User: How does a binder grip a helical surface where greasy and aromatic side chains lie among charged ones? The target is region 4 of sigma-70 from Coriobacteriales, and the binder is a 71-residue minibinder.

Target: METGNSYATAIDLFEATREAARDAERIRRSLARMESREGVRPQSYDAHGRSGHRADQMRATDERMDYEERVRSRQSEDYALIDLCCDVIYGSGQTGSGGVCSMLGSQYADCLWWRFCAAATWPEVAEGCGMSERWCRDAVRVACDTIDAYGLDRMRDGLGLAEG

Starting binder: DDEDLLQQLQDDIEAYKKIIKAIQKFLEELKNDGDDDDDDDIEQFQNLLDTFKRQQKILKELKKKVQKEEQ

Structure prediction before any mutation:
Amino acid sequence: METGNSYATAIDLFEATREAARDAERIRRSLARMESREGVRPQSYDAHGRSGHRADQMRATDERMDYEERVRSRQSEDYALIDLCCDVIYGSGQTGSGGVCSMLGSQYADCLWWRFCAAATWPEVAEGCGMSERWCRDAVRVACDTIDAYGLDRMRDGLGLAEG
Amino acid sequence: DDEDLLQQLQDDIEAYKKIIKAIQKFLEELKNDGDDDDDDDIEQFQNLLDTFKRQQKILKELKKKVQKEEQ
């Protein structure tokens, strides 16, 4: 299943997005930990050449770059899924209308974003949205049911027919 | 052109019908929960339902206007 519309329901897409967001954050922390472990000069790949220790720095840099290339590739896939989800939530921008935000309102859109794109816990979703946890859980259900009834592509792109 | 517009309008009207039924079912479940502090939540979801009903009515009226102008 690799097409952009391979998910059976909105909740399947959103849960996959939440896992992608968690994976992207794990990658971010892993990269930050590698910088911290290298320590005193976290960056300067090369302010100025120096000799003597360049080979050791090159090996550590190569191992870090190899790891970074692998995980940044996976992170790019994670971000692509999150972007698709954000287009469903806020609209793709092609019609100026579309998305859960346009059809249901910003409270529903923000709730979905916090829960699935930010991978927040329910208390964090509630704080971000300014609503109760109970409302947030119900709002996610209502939004998912609406997306399933309306169509995920239609929700993302909007119809462009009316100012609706 | 106009055939595509009418089809899109009909598809939207049918999609809104499904949305309205789904939200009505959810509201019935929430009210039947028999719980205490659901009244504010019920009001918010009822307002959403009413909004979709209004939008569907607008789409039906627009469809009629488009059909009439075609004739």

Advisor: It has to cover nonpolar patches without stranding nearby charges, here using two helices. Every structure and binding verdict in this discussion comes from computation, not experiment. Each mutant is compared with the incumbent, the best design so far.

User: Take binder mutations Asp33→Ser and Phe52→Leu. Asp33 pairs with target Arg134, and Phe52 rests on target Met103 and Leu104. Is binding up, down or flat?

Advisor: Down, by prediction. Ser33 has no lasting contact, Leu52 keeps only Leu104, and binder Gln8 and Leu9 leave target Leu161. Either the lost charge or the smaller hydrophobe could be responsible.

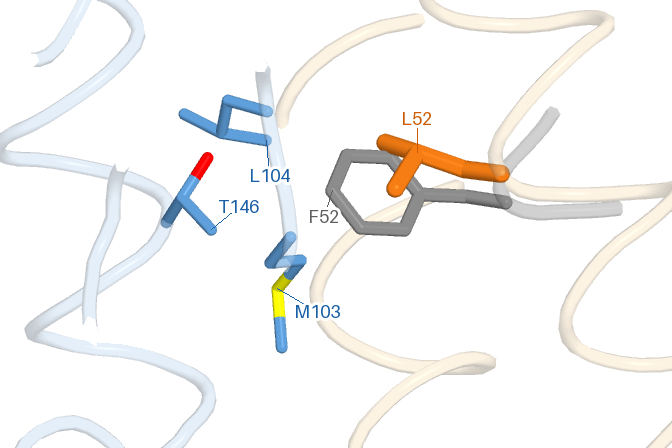
Phe52→Leu beside target Met103 and Leu104, with the old side chain gray, the new one orange and target residues blue. Each close-up shows one of several predicted models, with close polar atoms joined by dashes; the description keeps to bonds found in a majority of the models.

User: Tyr16→Phe and Phe52→Tyr? Tyr16 lies against target Met103 and Tyr150, and Phe52 against Met103 and Leu104. Does this mutant bind less or more avidly?

Advisor: Far less avidly, in the model. Both rings keep their partners, and binder Gln8 leaving target Leu161 explains little. A hydroxyl at 52 may suit its greasy surroundings poorly.

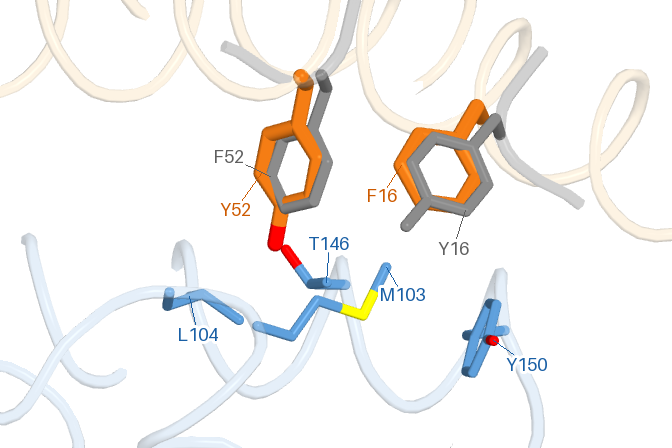
Tyr16→Phe and Phe52→Tyr with target Met103, Leu104 and Tyr150.

User: Any benefit from Asp41→Asn and Thr51→Lys? Asp41 touches target Trp135 and sits near Asp138, while Thr51 has no steady partner.

Advisor: Yes, a predicted benefit, and this becomes the incumbent. Asn41 keeps Trp135 without the like-charge repulsion, and Lys51 hydrogen-bonds to the backbone of target Met103. Either could supply the gain.

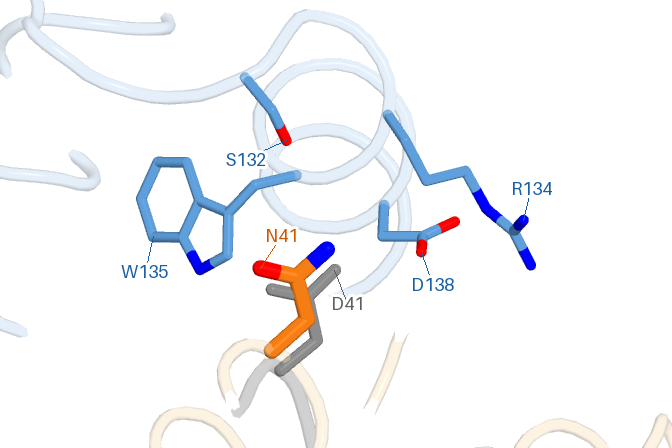
Asp41→Asn near target Trp135 and Asp138.

User: Do Ala22→Asp and Leu48→Met weaken or strengthen the association? Ala22 grazes target Asp145, and Leu48 nestles against target Leu104 and Tyr108.

Advisor: They are predicted to weaken it greatly, leaving no reliable binding arrangement. Asp22 might repel Asp145, and flexible methionine might fit less snugly than leucine.

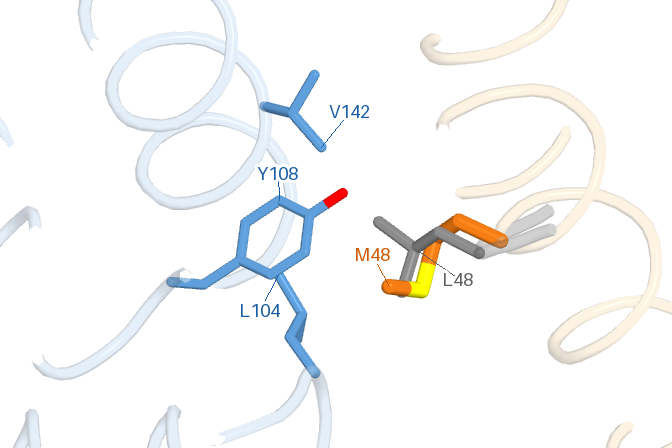
Leu48→Met with target Leu104 and Tyr108.

User: Up, down or flat for Asp12→Ser and Phe45→Tyr? Asp12 forms a salt bridge with target Arg154. Phe45 sits among target Tyr108, Trp135, Asp138, Ala139 and Val142.

Advisor: The prediction is sharply down. Ser12 merely brushes target Tyr150 and Leu159, while Tyr45 loses Trp135 and Ala139. The salt bridge is gone, and the added hydroxyl may displace the ring.

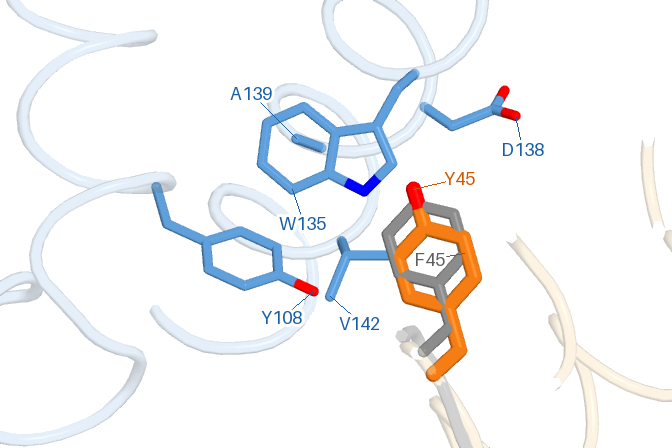
Phe45→Tyr among target Tyr108, Trp135, Asp138, Ala139 and Val142.

User: Ala22 skims target Asp145, and Gln44 hydrogen-bonds to target Trp135. With Ala22→Ser and Gln44→Ser, is binding less or more avid?

Advisor: More avid, as modelled, so both mutations carry forward. Ser22 still only skims Asp145, and Ser44 keeps the hydrogen bond. The contacts don't explain the gain, though a shorter side chain may lose less freedom on binding.

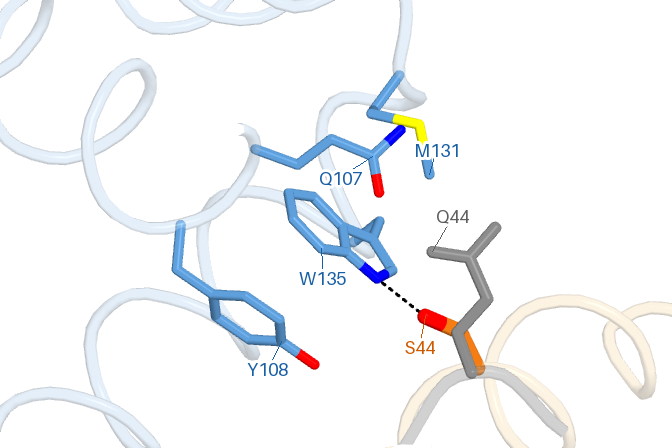
Gln44→Ser near target Tyr108 and Trp135.

User: Any benefit from Ile19→Leu and Asp38→Met? Ile19 contacts target Thr146 and Tyr150, and Asp38 pairs with target Arg134.

Advisor: None, the pair is a predicted liability. Leu19 keeps only Thr146, and Met38 leans on Arg134 without balancing its charge. A new hydrogen bond from binder Asp12 to Tyr150 apparently cannot compensate.

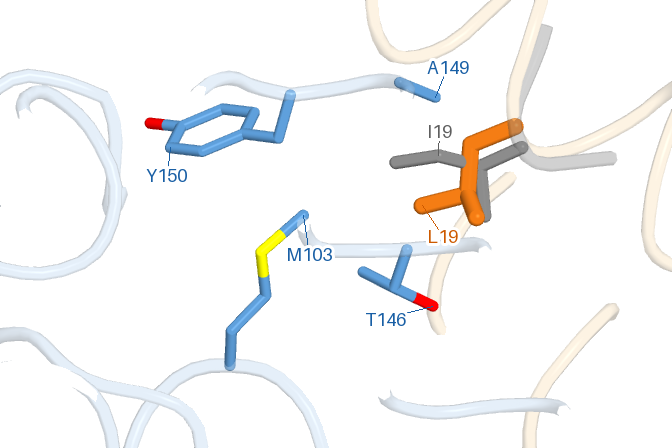
Ile19→Leu with target Thr146 and Tyr150.

User: Ala15 rests on target Tyr150, and Ser44 hydrogen-bonds to target Trp135. Do Ala15→Phe and Ser44→Val weaken or strengthen the association?

Advisor: They weaken it greatly, the model says. Phe15 adds target Met103, Thr146 and Ala149, but binder Tyr16 loses Met103 and binder Ile23 loses target Val142, so the ring may crowd its neighbors. Val44 touches Trp135 but cannot keep the hydrogen bond.

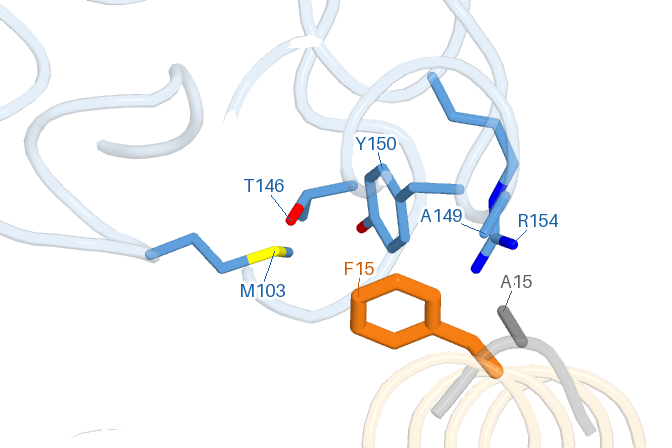
Ala15→Phe among target Met103, Thr146, Ala149 and Tyr150.

User: Up, down or flat for Phe45→Tyr with Phe52→Leu? Phe45 fills the target pocket around Tyr108 and Trp135, and Phe52 covers Met103 and Leu104.

Advisor: Far down, as computed. Tyr45 hydrogen-bonds to Trp135 but leaves target Asp138, Ala139 and Val142, and Leu52 again loses Met103. New polar contacts seem a poor trade for that packing.

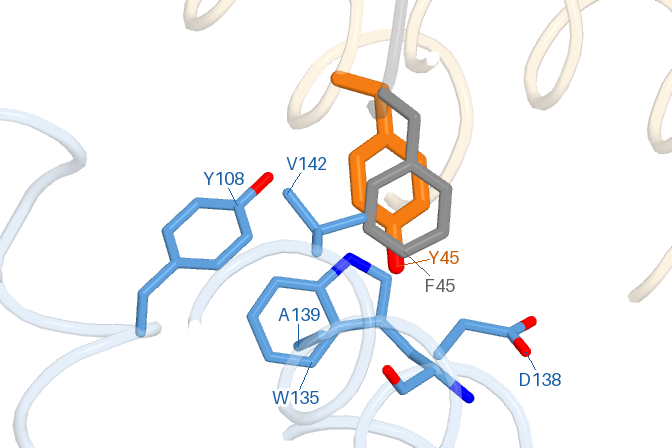
Phe45→Tyr with target Tyr108, Trp135, Asp138, Ala139 and Val142.

User: In the incumbent, neither Asp33 nor Lys64 has a steady target contact. Does the Asp33→Glu, Lys64→Glu mutant bind less or more avidly?

Advisor: About equally avidly, by prediction, so the incumbent stays. Glu33 reaches target Arg134, while Glu64 makes no lasting contact. An extra salt bridge may add little when binder Asp38 already pairs with that arginine.

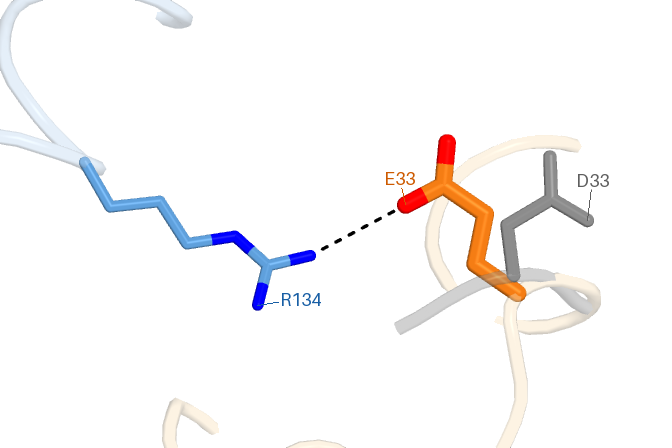
Asp33→Glu beside target Arg134.

User: Any benefit from Ile23→His and Phe26→Leu? Both old residues touch target Val142, and Phe26 also meets Asp138.

Advisor: No, they are a computed liability. Both keep Val142, and Leu26 trades Asp138 for target Arg141. Polar histidine may be a poorer partner for valine, though leucine could share the blame.

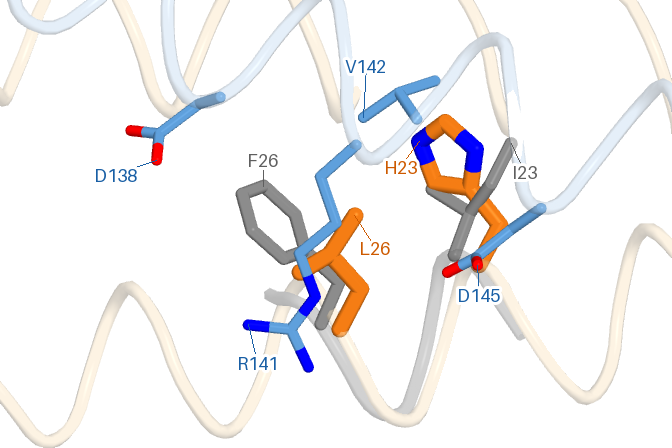
Ile23→His and Phe26→Leu near target Asp138, Arg141 and Val142.

User: Leu48 lies on target Leu104 and Tyr108, and Phe52 on Met103 and Leu104. Do Leu48→Met and Phe52→Tyr weaken or strengthen the association?

Advisor: They are expected to weaken it severely, and the model finds no convincing placement. Each mutation has already appeared in a much poorer mutant, suggesting that this patch is particular about shape and polarity.

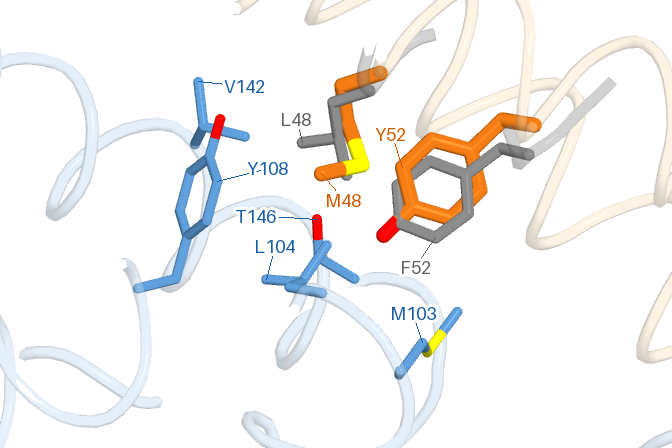
Leu48→Met and Phe52→Tyr with target Met103, Leu104 and Tyr108.

User: Up, down or flat for Asp11→Ser and Leu48→Lys? Asp11 just grazes target Arg154, and Leu48 sits against Leu104 and Tyr108.

Advisor: Steeply down in the prediction, with no trustworthy bound structure. Lys48 is the likelier cause, since burying a charge against nonpolar side chains is costly.

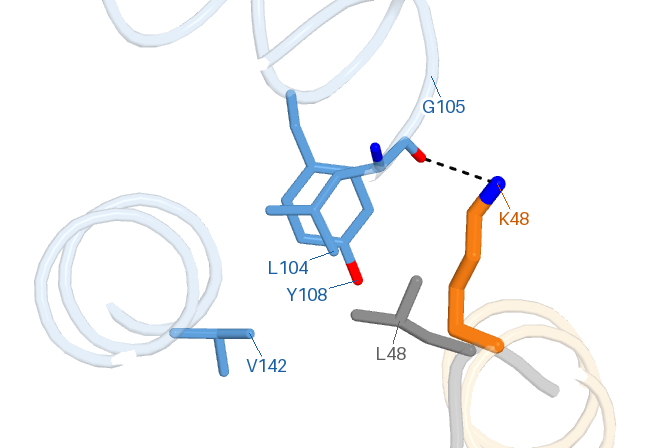
Leu48→Lys near target Leu104 and Tyr108.

User: Phe26 touches target Asp138 and Val142, and Leu59 touches target Leu161. Do Phe26→Val and Leu59→Tyr make binding less or more avid?

Advisor: More avid, as predicted, giving a new incumbent. Both keep their partners, while binder Ala15 and Lys18 gain target Ala149, and Ser22 settles against target Asp145. Compact valine may let the first helix sit closer, though Tyr59 could also contribute.

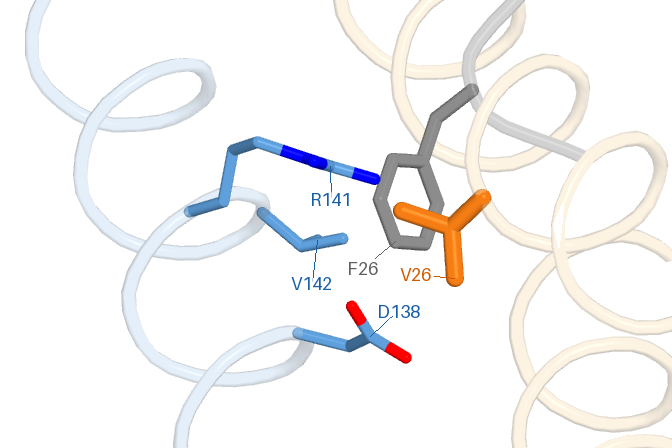
Phe26→Val with target Asp138, Arg141 and Val142.

User: Any benefit from Val26→Leu and Phe45→Met? Val26 meets target Asp138 and Val142, and Phe45 meets Tyr108, Trp135, Asp138 and Ala139.

Advisor: None, they are a modelled liability. Leu26 swaps Val142 for target Arg141. Met45 gains Val142 but loses Trp135 and Ala139, probably because a flexible chain cannot replace a flat ring.

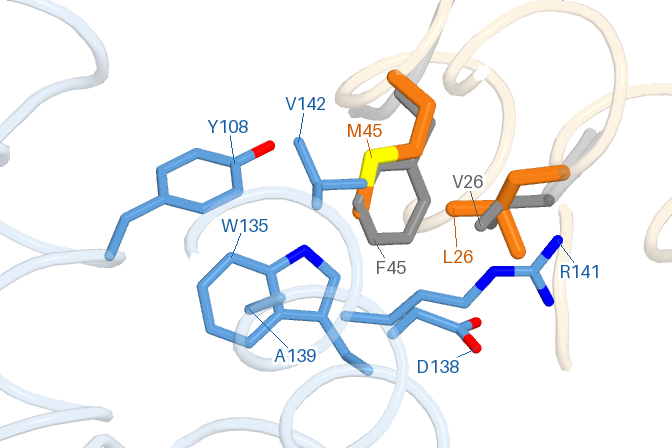
Val26→Leu and Phe45→Met near target Trp135, Ala139, Arg141 and Val142.

User: Ile19 rests on target Thr146, and Leu48 on Leu104 and Tyr108. Do Ile19→Leu and Leu48→Val weaken or strengthen the association?

Advisor: The computed association is much weaker. Leu19 adds target Ala149, but Val48 loses Leu104. Valine seems too short to span the patch, although Leu19 has also appeared in another poorer mutant.

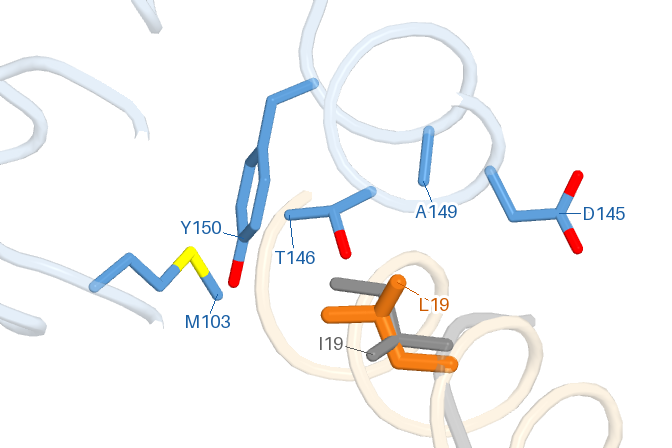
Ile19→Leu with target Thr146 and Ala149.

User: Up, down or flat for Glu29→Asp and Phe45→Ala? Glu29 pairs with target Arg141 near like-charged Asp138, and Phe45 occupies the pocket by Tyr108 and Trp135.

Advisor: Far down, in the model. Asp29 loses the salt bridge and only brushes target Arg134, while Ala45 makes no steady contact. The emptied pocket is probably the larger cost.

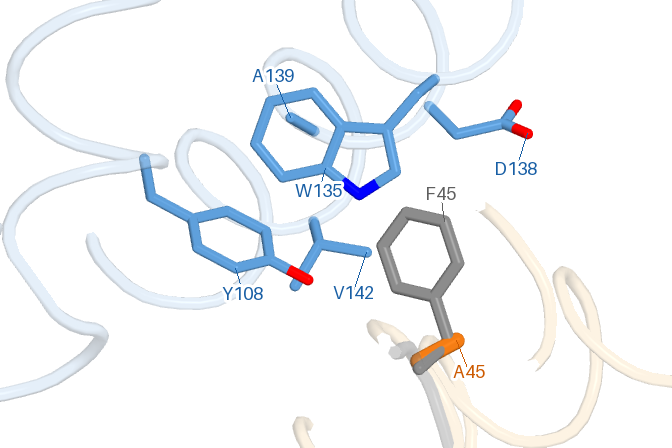
Phe45→Ala among target Tyr108, Trp135, Asp138 and Ala139.

User: Which design comes out best?

Advisor: The one carrying Ala22→Ser, Phe26→Val, Asp41→Asn, Gln44→Ser, Thr51→Lys and Leu59→Tyr. It is predicted to bind far better than the start, with a confidently modelled interface.

Final binder: DDEDLLQQLQDDIEAYKKIIKSIQKVLEELKNDGDDDDDDNIESFQNLLDKFKRQQKIYKELKKKVQKEEQ

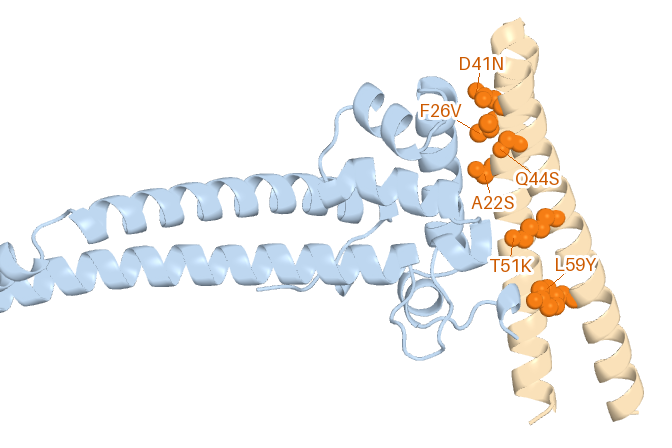
The final complex, with the target pale blue, the binder pale orange and side chains that differ from the start as orange spheres.

User: So what does this target want from a binder?

Advisor: The predictions favor a well-fitted nonpolar core on the binder's second helix: Phe45 against target Tyr108 and Trp135, Leu48 across Leu104 and Tyr108, and Phe52 over Met103 and Leu104. Every mutant altering these fares worse, though mutations always come in pairs, so individual effects are inferred.

On the first helix, they favor small Ala15 by target Tyr150, small polar Ser22 by Asp145, and branched Ile19, Ile23 and Val26 along Thr146 and Val142. Around the edges, they favor binder Asp12, Glu29 and Asp38 facing target Arg154, Arg141 and Arg134, neutral Asn41 and Ser44 beside Trp135, Lys51 reaching the Met103 backbone, and Tyr59 on Leu161.

They argue against hydroxyls, charges or shorter side chains in the core, methionine as a substitute there, bulk at binder position 15, and acids at 22 or 41, close to the target's own aspartates.